# Side-chain requirements of a minibinder for a Trypanosoma acetyltransferase-like protein

The target was an acetyltransferase-like protein from Trypanosoma.

Target sequence: MPFIVRVCKGEDSDVLRDARSLRTLIFVGEQGVPTELEFDSKDGEATHFVVYEIQSESNQTTTTTPPLAVASARVRVVRDCGVYAYPSPVAKVERVCVRKEYRRRGCGNILMQAVEKYIEKTLKLPSVVLHAQVPIKLFYIQRGYTETSEEYLEANIPHICMSKI

Starting minibinder: QKSYFSQYGYESSHGRLLDGLSEKEQRYVLIWFKIYKELMKKAKIKNEKDFKKFYKKLKKEVKEALQ

Modelled complex:
């Protein structure tokens, strides 16, 4: 099944709705993150990315089945990480999640490729920062990220800061 | 501890990404989260010292579970 990526910038859209639904399913439902922590009023300033699986229909089935949202991320341009200020603005990638059944199907790589291309080509920023849950650093290392902090606790889960130039 | 991690908020959490990981690496990720959940039920992390103690135990138990 082919995957496509849709992008929206903080505007009311089906893309933002789908991103928030995925975050509810995965962070709030599966991981137990409190809703008031997950939804922090920063979605309006962010660019949202959602990966969809195109639903295949039989040759006699209508085209009324919508694409399934399977992964999402948001990107913000930030000047600090809450602890110290960056010398110049950087792109921060946040809220990266993949629907459980799709976690071995390349959706995370498709998502991050779109995100990184947008940062480089549209935002024209040289570096990307993120805070990964510690075991998920293995995914980001394969994508060329390096660790930039010691481990610390964020939302009761051990995290590590990472960056890619 | 709440003030410690509250200063950073929950801005960037990234989870559940297994693409391109080997079978061994995928098993590591899943076991890590399983043991994390078990230990967190009992944890009372108030400061960095508490976190370092918790994290040392987490790493030890993950290593033991992986054999």
């Amino acid at each position: 099944m082919p995957f496509i990526v849709r992008v929206c910038k903080g505007e009311d859209s089906d893309v933002l709705r789908d991103a928030r639904s995925l975050r509810t399913l995965i962070f709030v439902g599966e991981q137990g993150v409190p809703t008031e922590l997950e939804f922090d009023s920063k979605d309006g300033e962010a660019t949202h990315f959602v990966v969809y699986e195109i639903q295949s229909e039989s040759n006699q089935t209508t085209t009324t089945t919508p694409p399934l949202a399977v992964a999402s991320a948001r990107v913000r341009v930030v000047r600090d990480c809450g602890v110290y200020a960056y010398p110049s603005p950087v792109a921060k990638v946040e809220r990266v999640c993949v629907r459980k059944e799709y976690r071995r199907r390349g959706c995370g790589n498709i998502l991050m490729q779109a995100v990184e291309k947008y940062i480089e080509k549209t935002l024209k920023l040289p570096s990307v920062v993120l805070h990964a849950q510690v075991p998920i650093k293995l995914f980001y290392i394969q994508r060329g990220y390096t660790e930039t902090s010691e481990e610390y606790l964020e939302a009761n889960i051990p995290h590590i800061c990472m960056s890619k130039i | 501890q709440k003030s410690y991690f509250s200063q950073y908020g929950y801005e960037s959490s990234h989870g559940r990404l297994l693409d391109g990981l080997s079978e061994k690496e995928q098993r590591y990720v899943l076991i890590w989260f399983k043991i994390y959940k078990e230990l967190m039920k009992k944890a009372k992390i108030k400061n960095e010292k508490d976190f370092k103690k918790f994290y040392k135990k987490l790493k030890k138990e993950v290593k033991e579970a992986l054999q």

All structures and binding effects described here were computed, and none was measured.

## G9F/E25K/Q26F/Y36F

In the starting binder, G9 grazed target E154, E25 lay against L138, Q26 hydrogen-bonded to R104, and Y36 bonded to the N156 backbone while covering I157 and P158. The variant scored far below the start. No reliable complex emerged, so the lost hydrogen-bonding groups at positions 26 and 36 were only possible causes.

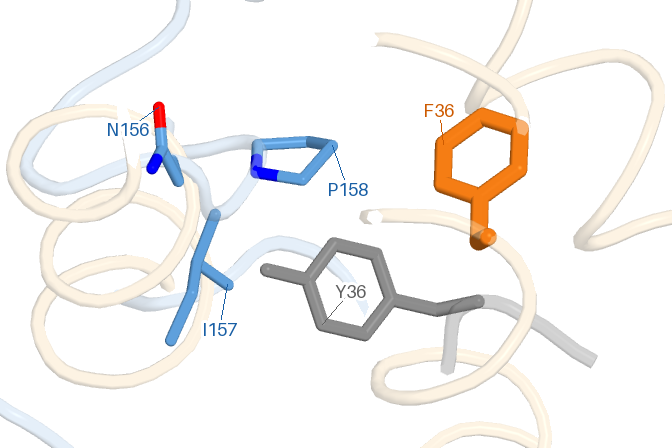
Y36F overlaid on the earlier pose near N156, I157 and P158, with the old side chain gray, the new one orange and target residues blue. Each close-up shows one of several predicted models, with close polar atoms joined by dashes; some don't hold up in repeat predictions, and the text doesn't count them.

## E25I/I45Y

Binder E25, in the first helix, touched target L138, and I45, in the loop between the helices, touched L153. Predicted affinity fell steeply with these two mutations. The binding mode became uncertain, and the earlier contacts offered no clear explanation.

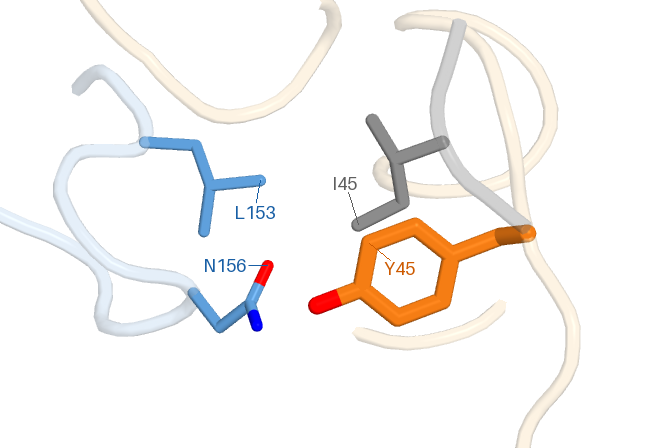
I45Y beside target L153 and N156.

## S13H/H14V/L21V/Y55V

Binder S13 hydrogen-bonded to target R95, Q133 and H159, and H14 sat among V93, V96, L130 and Y140. L21 met L138, and Y55 met E151 and P158. This variant was a much poorer predicted binder and could not be placed with confidence. Histidine may have crowded the space that held serine, although any of the mutations could have contributed.

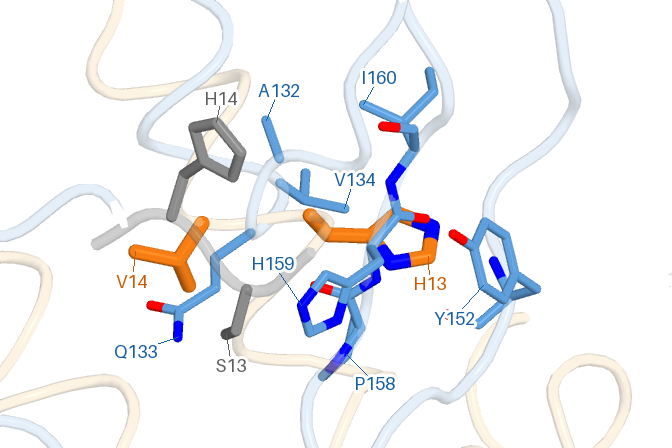
H14V and S13H overlaid on the earlier pose near target Q133, P158 and H159.

## H14N/M40L

Besides filling its largely hydrophobic pocket, binder H14 hydrogen-bonded to target Y140 and the V93 backbone; M40 rested on N156. The pair underperformed the start in silico. N14 bonded instead to Q31, V96, H131 and Q133, while L40 scarcely reached N156. The new polar contacts perhaps failed to repay the lost packing.

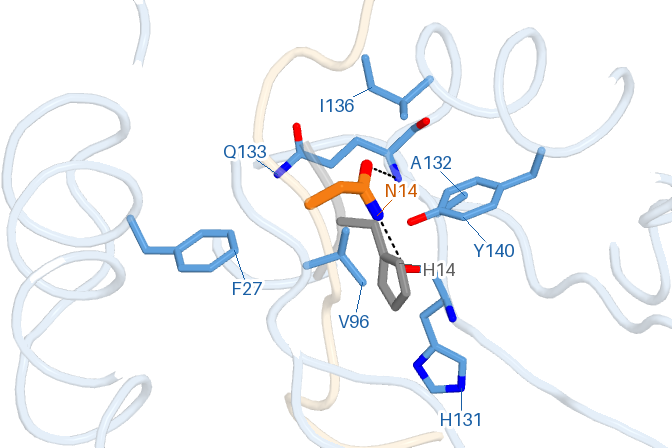
H14N among target V96, H131, Q133 and Y140.

## Y10F/H14G/F33Y/Y36N

These mutations replaced the binder's pocket histidine and three of its aromatics: Y10 against target V33, L37, E38, R95 and A155; F33 against Q133, P135 and I136; and Y36 against N156 to P158. The variant scored far below the start. Without a dependable structure, the loss could not be traced to one position.

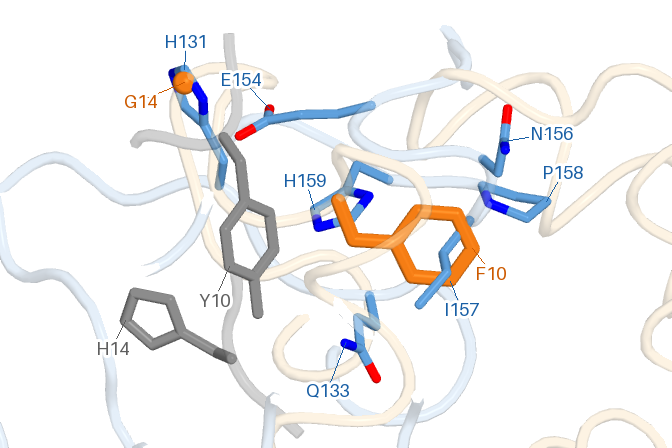
H14G and Y10F overlaid on the earlier pose near target H131, Q133 and E154.

## G9M/F51H

Binder G9 made only glancing contact with target E154, whereas F51, in the second helix, covered E151, Y152, L153 and P158. Predicted affinity fell sharply. M9 added nothing, and H51 retained only L153 while bonding to N156. Binder K59 gained a salt bridge to E151, but I45 left L153. A smaller, more polar ring probably suited this patch less well.

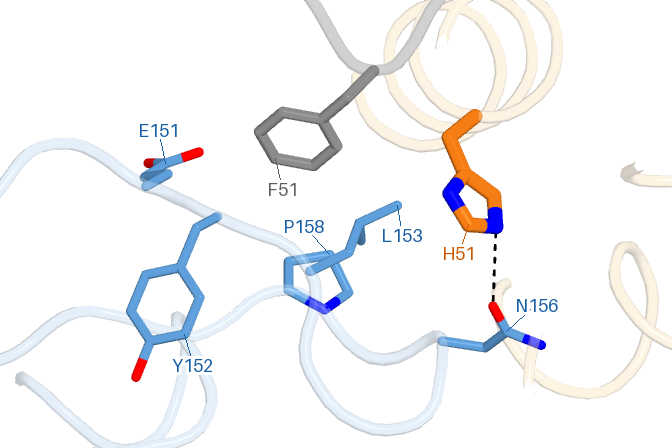
F51H near target E151, Y152, L153, N156 and P158.

## Q1L/E11H/S12Y/I45F

Binder Q1 had no stable contact, E11 formed salt bridges with target K42, R76 and K92, S12 touched H131 and E154, and I45 touched L153. The result was a far poorer predicted binder with no well-defined pose. Removing an acid from three basic partners was a plausible cause, as was the bulk of Y12.

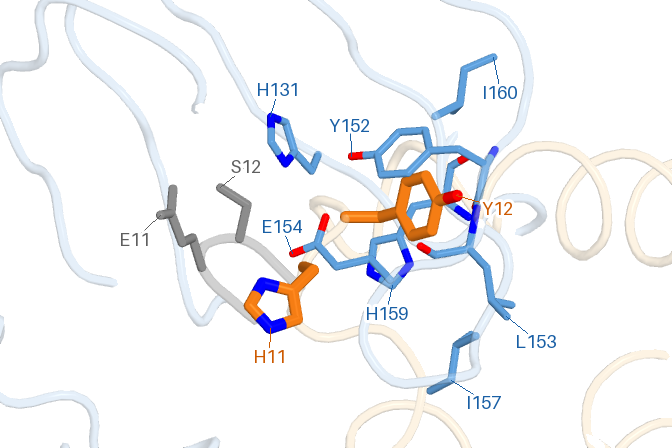
E11H and S12Y overlaid on the earlier pose near target H131, E154 and H159.

## Y4S/R16H/L17Q/Y36A

Binder Y4 brushed target L153, R16 paired with E30 but lay near the like-charged R103, L17 nestled among V96, V98, I136, F139 and Y140, and Y36 covered N156 to P158. The variant scored about level with the start, which was retained. S4 and A36 made no steady contact, Q17 kept only I136 and F139, and H16 hydrogen-bonded to R103. Relief of charge repulsion may have offset the reduced packing.

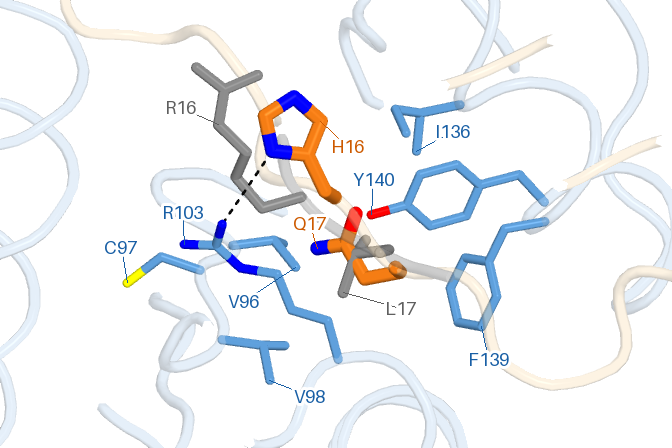
L17Q and R16H near target V96, V98, R103, I136 and F139.

## Y10V/S12D/R16K/F54L

Binder Y10 occupied the target patch around V33 and L37, S12 bordered H131 and E154, R16 paired with E30, and F54 just reached P158. In silico, the variant badly underperformed the start. Its placement was unresolved, but valine would cover less of the patch, and aspartate might be repelled by E154.

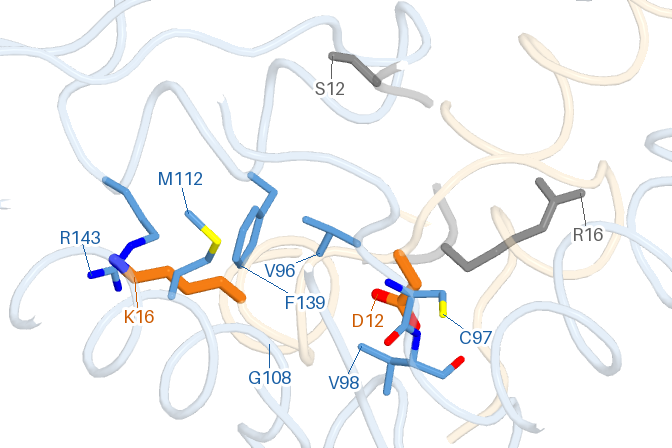
R16K and S12D overlaid on the earlier pose, with target V96, V98 and F139 drawn.

## L21E/Y36P

Binder L21 lay on target L138, and Y36 presented its ring to N156, I157 and P158. Predicted affinity fell a long way, and no credible complex formed. Proline probably disrupted the first helix, and glutamate would be a poor partner for leucine.

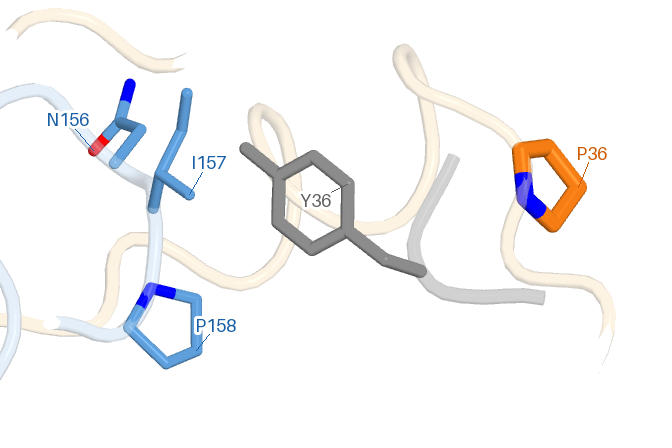
Y36P overlaid on the earlier pose beside target N156, I157 and P158.

## S13A/H14G

Binder S13 bonded to target R95, Q133 and H159, while H14 filled the pocket beside L130 and Y140. This variant outperformed the start in silico and became the best design so far. A13 now contacted V96 and L130, with backbone hydrogen bonds to H131 and Y140, and G14 made only light contacts. The loop had apparently shifted by one residue, placing alanine in the pocket. H14G had been part of an earlier losing variant, so its effect may have depended on the accompanying mutations.

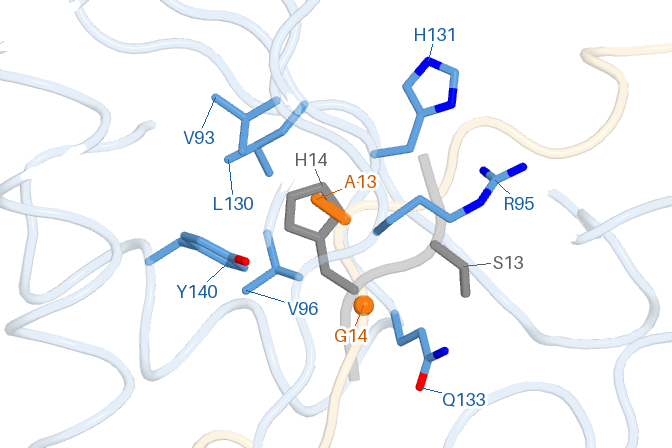
H14G and S13A among target V96, L130, H131 and Y140.

## F5W/Y36N

With S13A/H14G carried forward, binder F5 had no steady partner, and Y36 still engaged target N156 to P158. The variant scored far below the best design so far. No trustworthy pose was available to show which mutation was responsible.

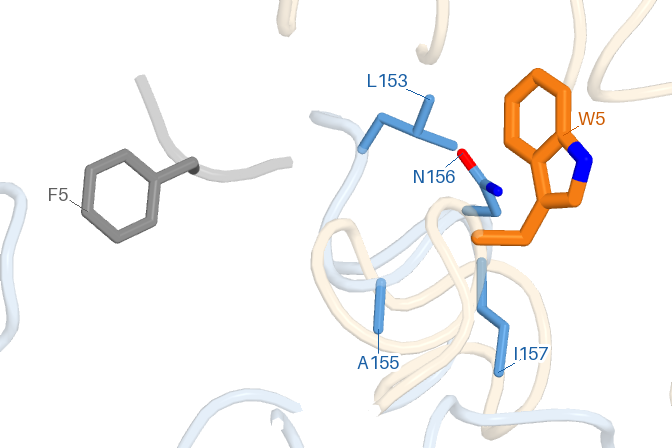
F5W overlaid on the earlier pose near target L153, A155 and N156.

## F5W/L30E/Y36N/M40S

The same two mutations were combined with changes to binder L30, which had no steady target contact, and M40, which touched target N156. Predicted affinity rose, and all four were kept. W5 reached L153, N36 preserved the hydrogen bond to the N156 backbone, and S40 stayed against N156. Elsewhere, binder W32 gained I157, F54 settled on P158, and K37 bonded to the backbone of target E30.

The contrast with the previous variant implied that L30E, M40S or both made the difference. Binder E30 had no steady contact in this model, so the mechanism remained unclear.

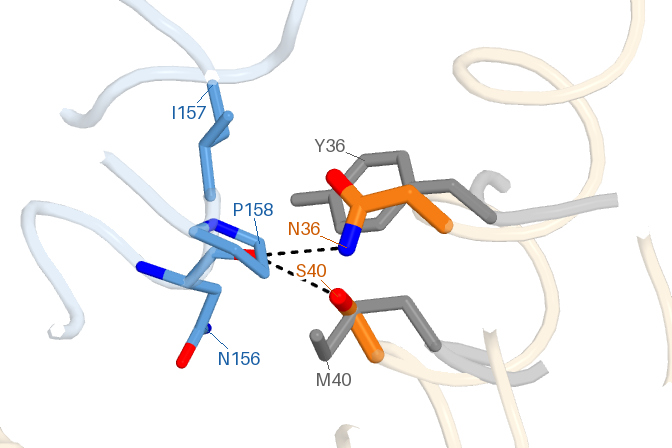
Y36N and M40S beside target N156, I157 and P158.

## D19S/I45F/Y55K/L58I

Binder D19 hydrogen-bonded to the target backbone from G106 to N109. I45 touched L153, Y55 touched E151 and P158, and L58 also met P158. The variant was a poorer predicted binder than the best design so far. S19 kept only the bond to G108, K55 lost P158, and I58 hardly reached it; F45 stayed on L153 as binder W5 left. A carboxylate can accept several backbone NH groups at once, so its removal was a likely cost, alongside the thinner cover of P158.

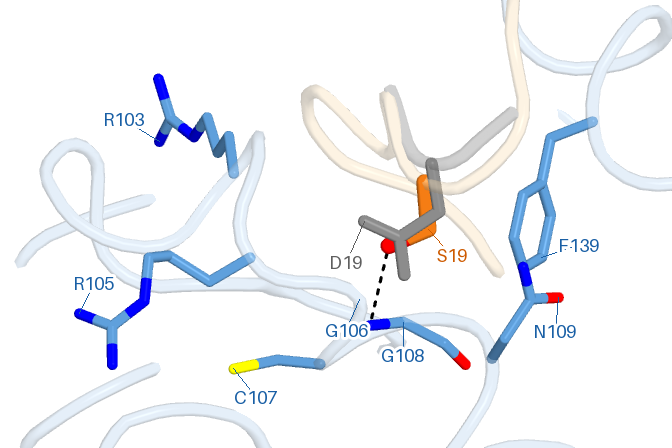
D19S at target G106, C107, G108 and N109.

## Y10F/G15A

Binder Y10 lay across target F27, V33, L37 and neighbouring polar residues, and hydrogen-bonded to Q133. G15 shared a backbone hydrogen bond with V96. The pair scored above the best design so far and replaced it. F10 gave up the Q133 bond but kept F27, V33, L37 and A155, while A15 added contact with F27 without losing V96. Binder W5 and S6 also bonded to the L153 backbone. A better hydrophobic match around F27 may explain the gain, though neither mutation was tested alone.

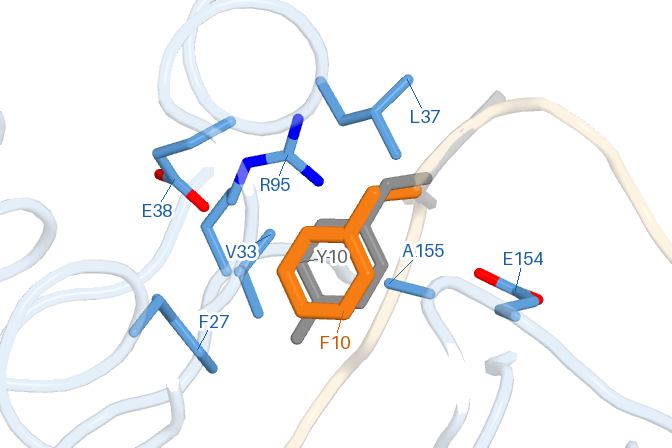
Y10F against target F27, V33, L37 and A155.

## F10I/E30N/Y55E/L58V

Binder F10 covered the patch around target F27, and binder E30 now formed a salt bridge with R104. Y55 contacted E151 and P158, with L58 also on P158. Predicted affinity fell heavily, leaving no convincing pose. Reduced hydrophobic cover, the missing salt bridge and an acid beside E151 could each have contributed.

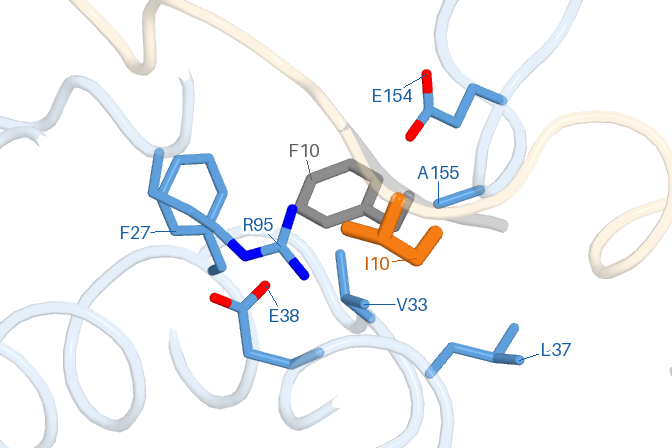
F10I overlaid on the earlier pose near target F27, V33 and L37.

## Y4V/S12R/W32I/Y55G

Binder Y4 touched target V83 and Y152, and S12 held the bonds to R95, Q133 and H159 originally made by S13. W32 spanned V134, P135, I157 and P158, while Y55 met E151 and P158. The variant greatly underperformed in silico, and its binding mode was undetermined. Arginine was probably too large for the serine site, and three aromatic rings were lost as well.

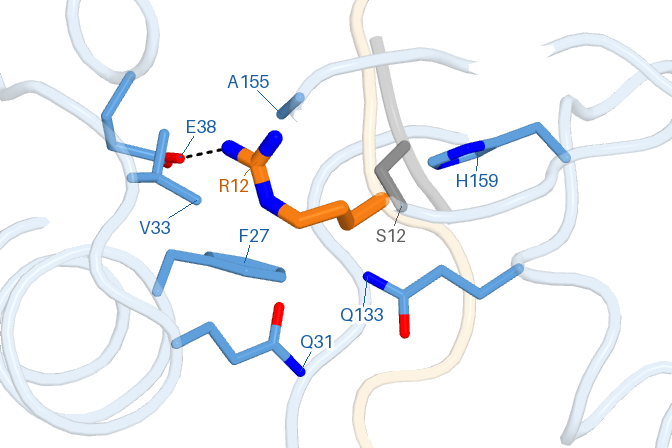
S12R overlaid on the earlier pose near target Q133, A155 and H159.

## S6T/A13V/A15N/L18K

Binder S6 bonded to the target L153 backbone, A13 sat against L130, A15 against F27, and L18 against R103 and R104. This variant scored far below the best design so far. T6 lost its bond, N15 moved to Q31, and K18 brought positive charge near R104. V13 touched more of the pocket, but binder Y4, W5 and Q7 lost contacts. Charge repulsion and displacement of the loop were plausible reasons.

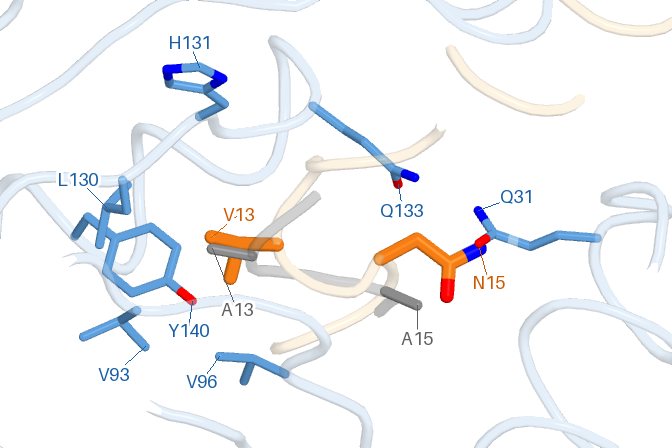
A13V and A15N near target Q31, V96, L130 and Y140.

## The final design and the target's preferences

The best design overall came from the Y10F/G15A variant and carried F5W/Y10F/S13A/H14G/G15A/L30E/Y36N/M40S. It was a far better predicted binder than the start, with a confidently modelled interface.

Final minibinder: QKSYWSQYGFESAGARLLDGLSEKEQRYVEIWFKINKELSKKAKIKNEKDFKKFYKKLKKEVKEALQ

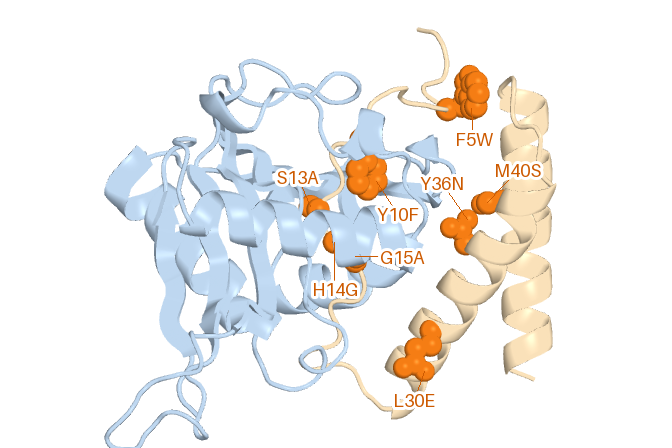
The final complex, with the target pale blue, the binder pale orange and side chains that differ from the start as orange spheres.

The predictions favored a binder loop with small residues at positions 12 to 15, bonding to the backbone of target R95, V96 and H131. Serine suited position 12, followed by alanine, glycine and alanine. Around this core, they favored phenylalanine at 10 for the patch at target F27, an acid at 11 for K42, R76 and K92, and aspartate at 19 for the G106 to N109 backbone. Binder L17 filled a hydrophobic site, although one variant tolerated glutamine there.

On the helices, the favored design placed aromatic or aliphatic side chains at 28, 29, 32 and 33 around target P135, and at 51, 54, 55 and 58 over E151 to L153 and P158. Small polar residues at 36 and 40 served for N156 in combination with glutamate at 30, which came to pair with R104.

The predictions disfavored variants with bulky residues at 12, an aliphatic residue at 10, lysine at 18, proline in the first helix, or loss of the acids at 11 and 19 or the rings at 51 and 55. Because every variant combined mutations, these preferences remained inferences.